The target was a TetR family transcriptional regulator C-terminal domain-containing protein from Streptomyces sparsogenes: MEFGVFRTDLHAALLHLEQQSHERWAARLDGLNDPESARACLEAFVAEALPTDEASHTFRLVWTSYAVLAMTDPELAEQPFIEGPNRLERRLTDLLARAQASGESAAYLDVSVEAARLLSLSHGLGTSVLVGQRSAARALAVMRYHLTRLFNDPATAPHDGREKLSDHQRTAGA

The starting design was a 65-residue minibinder: SKEEELKKAFSEFVEDIADFRELKKEGKKEGGDDPAFKALLNTKSAELAQAMLAFFKAYSRYQRQ

Predicted starting complex, target first:
Amino acid sequence: MEFGVFRTDLHAALLHLEQQSHERWAARLDGLNDPESARACLEAFVAEALPTDEASHTFRLVWTSYAVLAMTDPELAEQPFIEGPNRLERRLTDLLARAQASGESAAYLDVSVEAARLLSLSHGLGTSVLVGQRSAARALAVMRYHLTRLFNDPATAPHDGREKLSDHQRTAGA
Amino acid sequence: SKEEELKKAFSEFVEDIADFRELKKEGKKEGGDDPAFKALLNTKSAELAQAMLAFFKAYSRYQRQ
Repeated sequence: MEFGVFRTDLHAALLHLEQQSHERWAARLDGLNDPESARACLEAFVAEALPTDEASHTFRLVWTSYAVLAMTDPELAEQPFIEGPNRLERRLTDLLARAQASGESAAYLDVSVEAARLLSLSHGLGTSVLVGQRSAARALAVMRYHLTRLFNDPATAPHDGREKLSDHQRTAGA
Repeated sequence: SKEEELKKAFSEFVEDIADFRELKKEGKKEGGDDPAFKALLNTKSAELAQAMLAFFKAYSRYQRQ
């Protein structure tokens, strides 16, 4: 039996399962009352990206297992398996850019850096759940804390520092 | 043998890839938004994922010998 092609089959299977994960995210978006809200879209992303139910847990385990194998298998590493995460990062960048343009999130944020940070957090938190460091509920809480800080939420954002001093002055003079 | 286990796991994995691809083709022809089709697609997706994990396990055992 020839095993020389199993790496292309592994990559093809990963792409199929990635597309199913995207379809689950799309289904969550279709269920939103406010599909124009970038925050709501990112909450839907987090619910899919973290191992919160059977399907998302299984996909996260598959992806992580693939990535670990690729770290020590040069032929698998040559498969373009990072294009999926790269497309996702671009999509998250676009969502955050929309949020910034509409005033949902702060103008000072670097949206490409924040998208990379959000995706990196999802991978790290997902791994921590898979290995039993924390529950899915705890991972969700960490990510929601992060999302709250990204958006202009008066209850959680630094209030006096949100705008430059030209908009309001806290003291009569120094 | 570990090699025989790996060959079996690979064969089952490849079969599940083929089954999933065929189901996706059917969805394009018969309306992929049907709830019964989506349920079947979810089932086949789960089977493919499990076959892939079984292959990783068999491959890890084969490499350690």

The site was mostly helical. Two binder helices lay across a greasy stretch of the target, including Phe6, Leu10, Ala13, Leu17, Val62 and Leu69, with polar His16 and Gln20 at one end. Nothing here was measured: every structure and every effect on binding came from a model. We compared each candidate with the baseline, the best design up to that point.

## Candidate 1

We began with lysine 7 to tryptophan and serine 45 to methionine. The binder's Lys7 had rested on target Met1, while Ser45 had grazed Leu17 and Gln20. This variant's predicted binding fell far short of the baseline. Trp7 still met Met1, and Met45 lay against the target's His16, Leu17 and Gln20, so the contacts did not explain the loss.

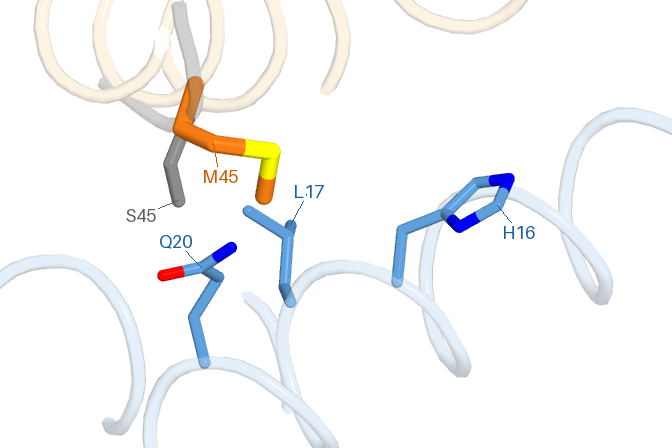
Serine 45 to methionine near His16, Leu17 and Gln20, with the old side chain gray, the new one orange and target residues blue. Throughout, dashed lines are the polar contacts of just the one model drawn; some don't hold up in repeat predictions, and the text doesn't count them.

## Candidate 2

Next came leucine 48 to threonine, where the leucine had covered target Ala13 and Leu17. As a variant of the baseline, this was a much weaker predicted binder. The model could not place it reliably. Threonine, short and partly polar, probably left that greasy patch underfilled.

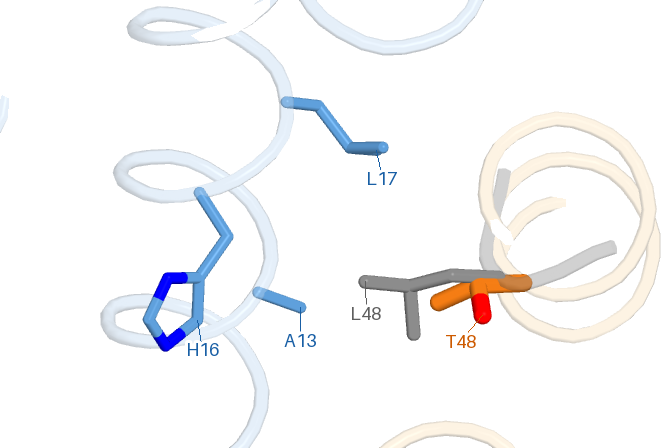
Leucine 48 to threonine, with target Ala13, His16 and Leu17.

## Candidate 3

At the same position, over target Ala13 and Leu17, we tried leucine 48 to serine. Predicted affinity after this substitution was greatly reduced. Again no dependable arrangement emerged, presumably because serine offered even less hydrocarbon than threonine.

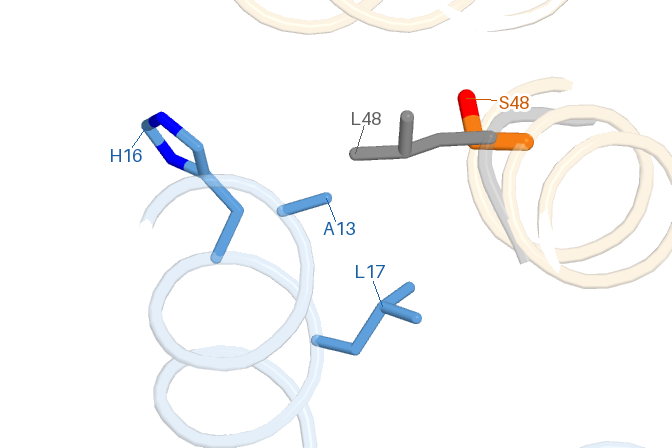
Leucine 48 to serine beside target Ala13, His16 and Leu17.

## Candidate 4

This candidate paired leucine 41 to methionine with alanine 49 to valine. Leu41 had touched target Gln20, and Ala49 target Leu17. The model suggested that the pair left affinity far lower than before. The binder's placement became uncertain. Valine may have crowded a space suited to alanine, though either substitution could have been responsible.

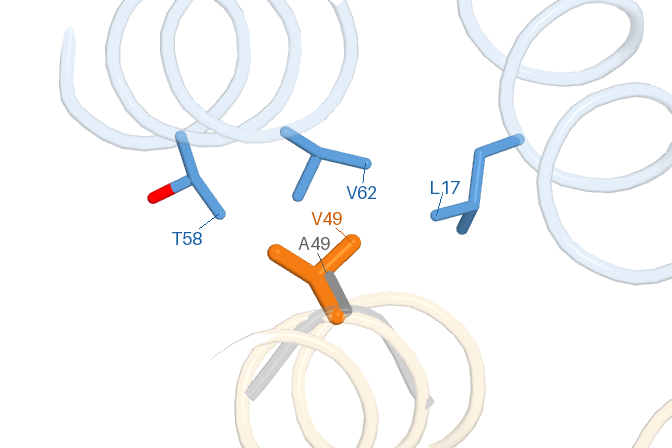
Alanine 49 to valine, laid onto the earlier design's pose, with target Leu17, Thr58 and Val62.

## Candidate 5

Here we made leucine 48 to isoleucine and leucine 53 to valine. Leu48 had covered target Ala13 and Leu17, and Leu53 target Leu61 and Val62. With both in place, predicted binding fell steeply. No convincing complex formed. Both replacements were hydrophobic but branched close to the backbone, which may have suited the helix and its packing less well.

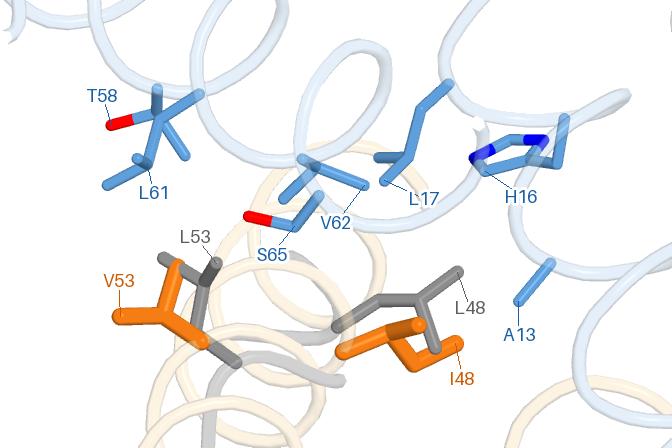
Leucine 48 to isoleucine and leucine 53 to valine, with target Ala13, Leu17, Leu61 and Val62.

## Candidate 6

We then combined methionine 52 to leucine with phenylalanine 55 to alanine. Met52 had contacted target Ala13, Leu14 and Val62, and Phe55 target Phe6 and Leu10. The variant was predicted to underperform the baseline badly. Its position on the target was unresolved. Losing a ring while shortening a central side chain plausibly hollowed out the interface.

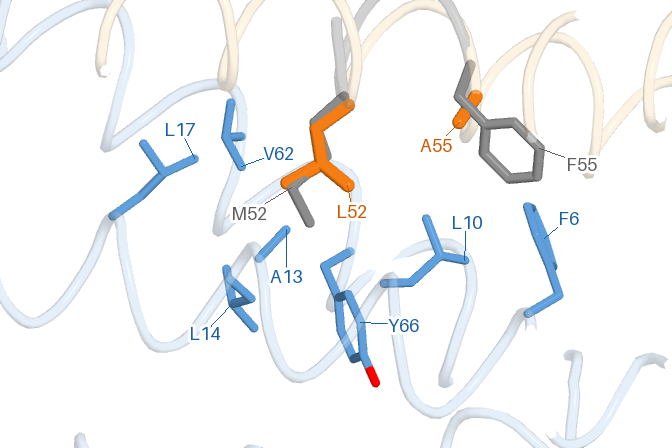
Methionine 52 to leucine and phenylalanine 55 to alanine, with target Phe6, Leu10, Leu14 and Val62.

## Candidate 7

The substitutions here were phenylalanine 56 to aspartate and glutamine 63 to tyrosine. Phe56 had sat among target Leu10, Ser65, Tyr66 and Leu69, while Gln63 had brushed Leu69. This was a far weaker binder in the model, and it lacked a trustworthy pose. Burying a charge in a largely nonpolar pocket was the likelier cost, although neither substitution was tested alone.

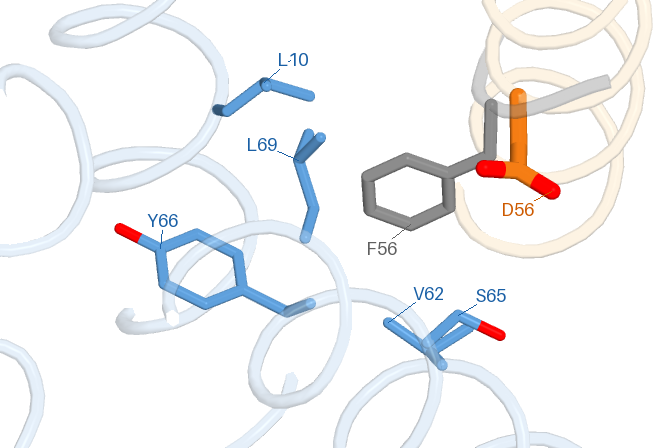
Phenylalanine 56 to aspartate, laid onto the earlier design's pose, with target Leu10, Ser65, Tyr66 and Leu69.

## Candidate 8

We tried serine 45 to asparagine, where the serine had only skimmed target Leu17 and Gln20. Computed affinity afterward was reduced. Asn45 hydrogen-bonded to target His16 and Gln20, but the binder's Arg21 lost His16 and its Phe20 lost Gln20. The larger side chain seemed to win its contacts at its neighbours' expense.

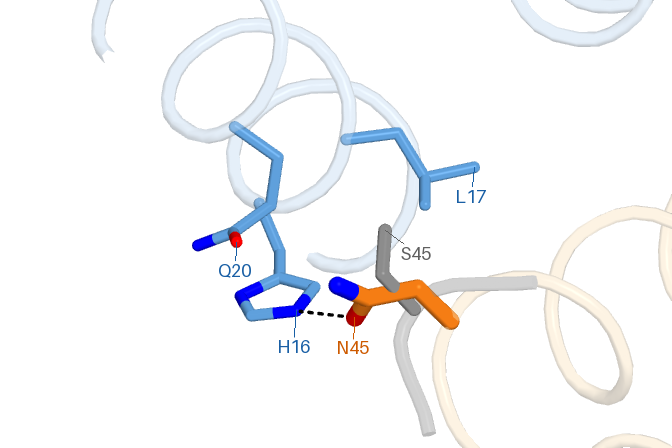
Serine 45 to asparagine, with target His16, Leu17 and Gln20.

## Candidate 9

On the first helix came leucine 6 to phenylalanine, where the leucine had leaned on target Phe3. The model put affinity far lower than before. The new ring met target Met1 instead, perhaps because it could not fit where leucine had.

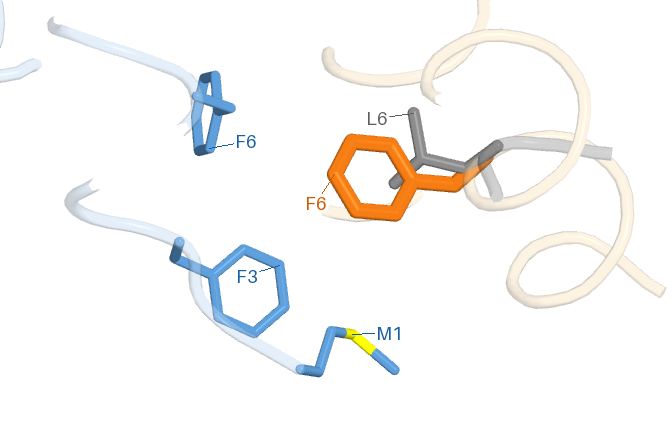
Leucine 6 to phenylalanine near target Met1, Phe3 and Phe6.

## Candidate 10

This one joined leucine 41 to asparagine and tyrosine 59 to arginine. Leu41 had touched target Gln20, and Tyr59 target Phe6 and Leu69. With these in place, predicted binding dropped sharply. Asn41 hydrogen-bonded to Gln20, and Arg59 formed a salt bridge with target Asp73, but also came near the positive target Arg7. The binder's Phe20 lost Gln20, and its Arg21 lost His16. Repulsion and lost packing probably outweighed the new polar bonds.

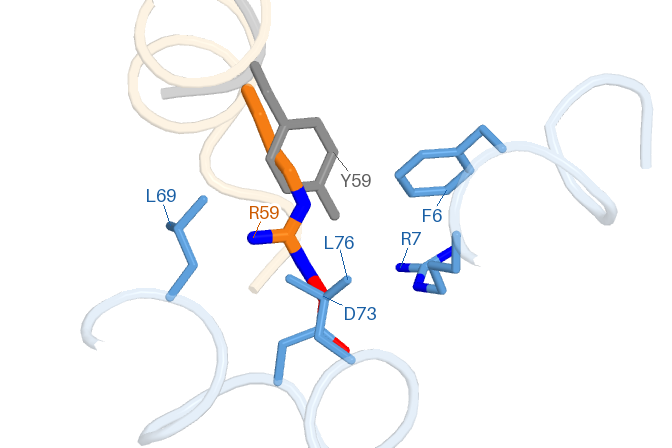
Tyrosine 59 to arginine, with target Phe6, Arg7, Leu69 and Asp73.

## Candidate 11

Next was phenylalanine 56 to methionine, in the pocket lined by target Leu10, Ser65, Tyr66 and Leu69. The variant's predicted binding far outperformed the baseline. Met56 touched the same four residues, so the contacts alone gave no explanation. A flexible nonpolar chain may have fitted more comfortably than a rigid ring. This design became the baseline.

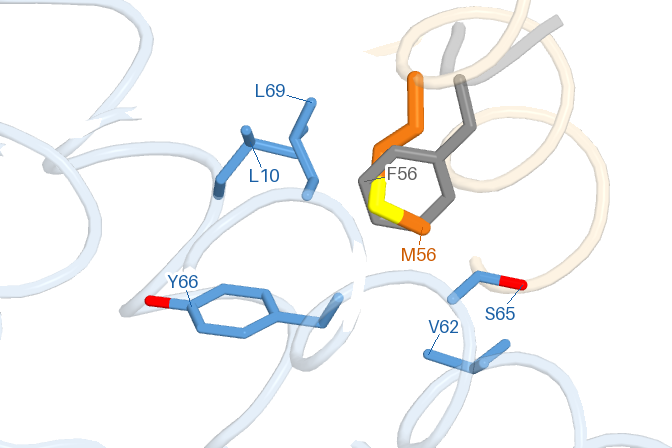
Phenylalanine 56 to methionine among target Leu10, Ser65, Tyr66 and Leu69.

## Candidate 12

With Met56 carried forward, we made phenylalanine 20 to tyrosine and leucine 53 to aspartate. The binder's Phe20 had lain against target His16 and Gln20, and Leu53 against Leu61 and Val62. The result was a much weaker predicted binder, which the model could not seat with confidence. A carboxylate facing two greasy residues was the chief suspect, though the tyrosine may have contributed.

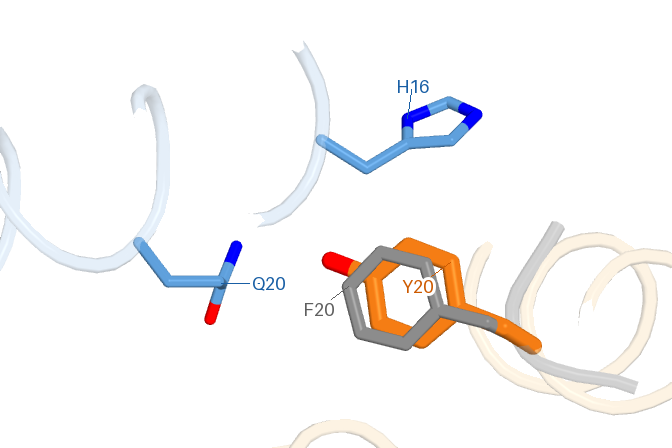
Phenylalanine 20 to tyrosine, laid onto the earlier design's pose, with target His16 and Gln20.

## Candidate 13

Then came leucine 41 to methionine with leucine 48 to glutamine. Leu41 had met target Gln20, and Leu48 target Ala13 and Leu17. Modelled affinity after the pair was greatly reduced. Met41 made no lasting contact, Gln48 kept only Ala13, and the binder's Arg21 lost its hydrogen bond to His16. Together with the earlier candidates, this suggested that position 48 needed both leucine's shape and its nonpolar character.

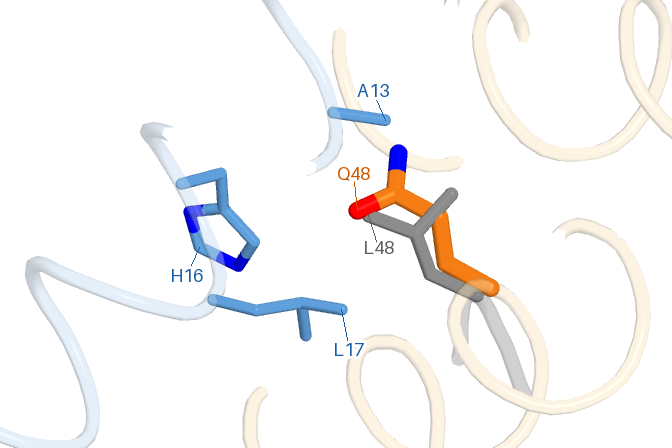
Leucine 48 to glutamine, with target Ala13, His16 and Leu17.

## Candidate 14

We paired methionine 56 to leucine with tyrosine 62 to lysine. Met56 had contacted target Leu10, Ser65, Tyr66 and Leu69, whereas Tyr62 had no consistent partner on the target. The model suggested that this left affinity much lower. Leu56 kept only Leu10 and Ser65, Lys62 found no steady partner, and the binder's Leu6 lost Phe3. Leucine probably lacked the reach to fill the pocket, although the lysine's role was not isolated.

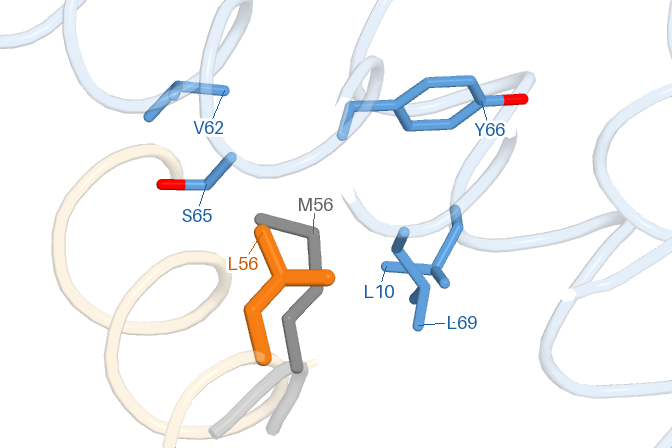
Methionine 56 to leucine, with target Leu10, Ser65, Tyr66 and Leu69.

## Candidate 15

This candidate combined alanine 49 to valine and methionine 52 to leucine. Ala49 had touched target Leu17, and Met52 now spanned target Leu10, Ala13, Leu14, Val62 and Tyr66. With both in place, computed binding fell a long way. No reliable pose was found, as in the earlier pairs containing either substitution. Extra branching may have disturbed a snug centre, but the two effects could not be separated.

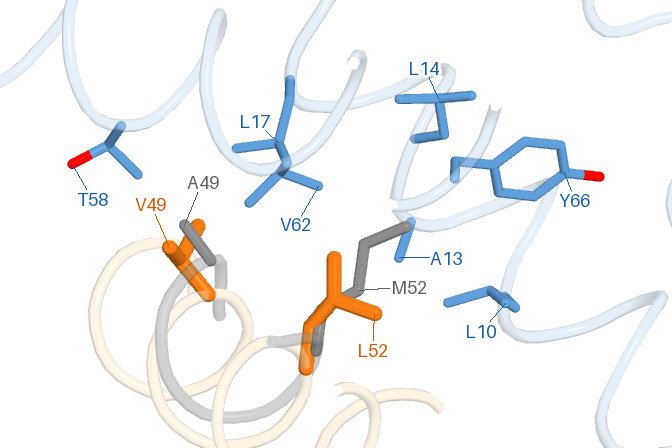
Alanine 49 to valine and methionine 52 to leucine, with target Leu10, Leu14, Leu17 and Val62.

## Candidate 16

We tried arginine 21 to leucine, where the arginine had hydrogen-bonded to target His16. The variant's predicted binding trailed the baseline by a wide margin. Leu21 merely rested on His16, and the binder's Leu48 lost Ala13. A long polar side chain may have suited this rim better, with the disturbance spreading into nearby packing.

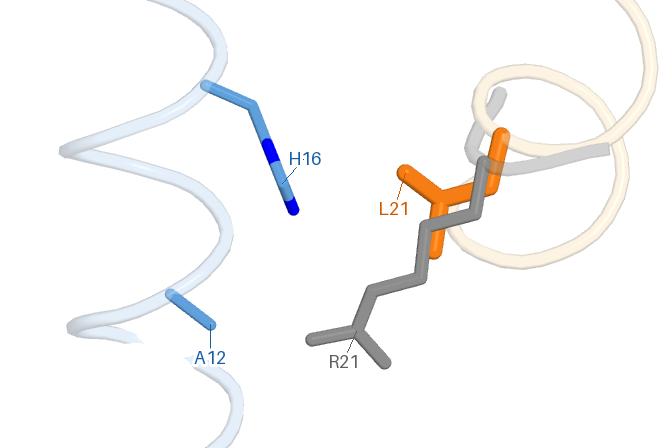
Arginine 21 to leucine near target Ala12 and His16.

## Candidate 17

Next came phenylalanine 55 to tyrosine, where the ring had packed against target Phe6 and Leu10. As a variant of the baseline, it was predicted to be a far weaker binder. Tyr55 only grazed target Phe3 and Leu10, and the binder's Tyr59 lost Phe6. The added hydroxyl probably fitted poorly in this nonpolar cluster.

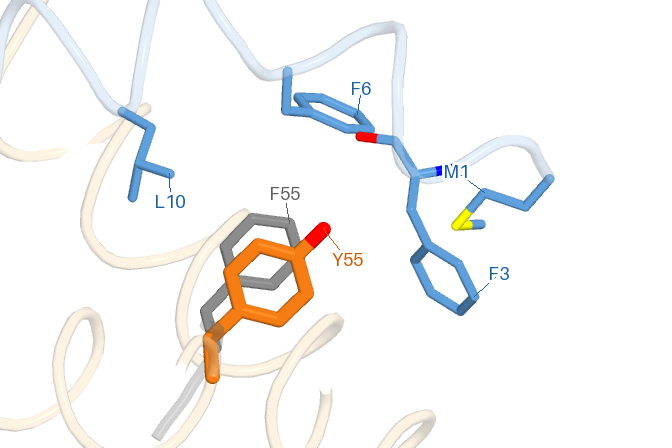
Phenylalanine 55 to tyrosine, with target Phe3, Phe6 and Leu10.

## Candidate 18

Here we made isoleucine 17 to phenylalanine and glutamine 63 to arginine. Ile17 had contacted target Asp9 and Ala13, and Gln63 had brushed Leu69 and Asp73. Predicted affinity after the pair was improved. Phe17 spread across target Ala12, Ala13 and His16, while Arg63 only skimmed Thr72 and Asp73. The binder's Met52 gained Leu17 but lost Tyr66, Ala49 lost Leu17, and Arg21 lost its hydrogen bond to His16, so that bond was evidently dispensable here. The ring's broader coverage was the likelier benefit, though it was never tested alone. Both substitutions entered the baseline.

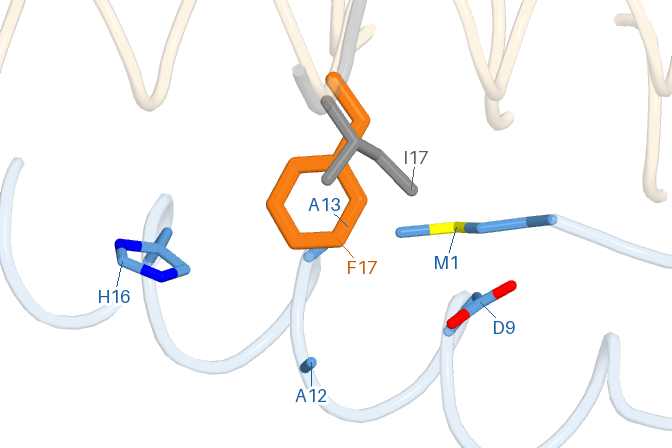
Isoleucine 17 to phenylalanine, with target Asp9, Ala12, Ala13 and His16.

## Candidate 19

We made tyrosine 59 to alanine. In this baseline, Tyr59 packed against target Phe6 and Leu69 and hydrogen-bonded to Arg7 and Asp73. The model put affinity far below where it had been. Ala59 held no steady contact, and the binder's Lys7 picking up Met1 did not compensate. As with arginine here, the loss suggested that tyrosine's ring and uncharged hydroxyl suited this mixed surface.

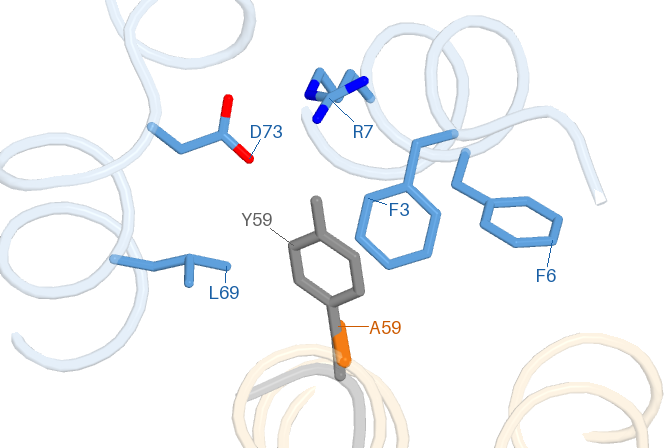
Tyrosine 59 to alanine, with target Phe6, Arg7, Leu69 and Asp73.

## What the target wanted

The best design overall was candidate 18: SKEEELKKAFSEFVEDFADFRELKKEGKKEGGDDPAFKALLNTKSAELAQAMLAFMKAYSRYRRQ

It differed from the start by Phe17, Met56 and Arg63, had a confidently modelled interface, and was predicted to bind far better.

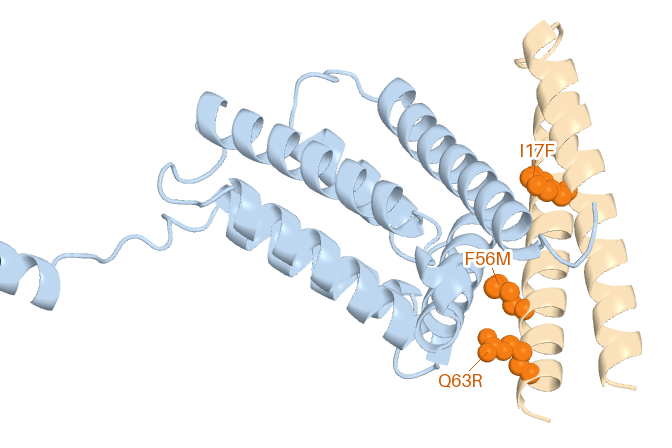
The whole final complex, with the target pale blue, the binder pale orange and side chains that differ from the start as orange spheres.

The predictions favored a closely fitted nonpolar core on the binder's second helix: Leu48 over target Ala13 and Leu17, Met52 in the centre, Leu53 against Leu61 and Val62, and Phe55 against Phe6 and Leu10. Position 56 did best with a long, flexible methionine reaching Tyr66 and Leu69. Position 59 favored tyrosine, which packed while also bonding to target Arg7 and Asp73.

On the first helix, the predictions favored Leu6, polar Arg21 and, in company with Arg63, an aromatic ring at 17. The binder's Phe10, Phe13 and Phe20 added packing, and its Lys24 bonded to target Gln20 and Glu23, though none of these four was varied alone.

The predictions argued against polar or charged groups in the core and against shrinking its anchors. Larger residues at 45 and 49 also fared poorly, though mostly in pairs. Even conservative swaps could be costly, and new hydrogen bonds did not pay when existing packing was lost.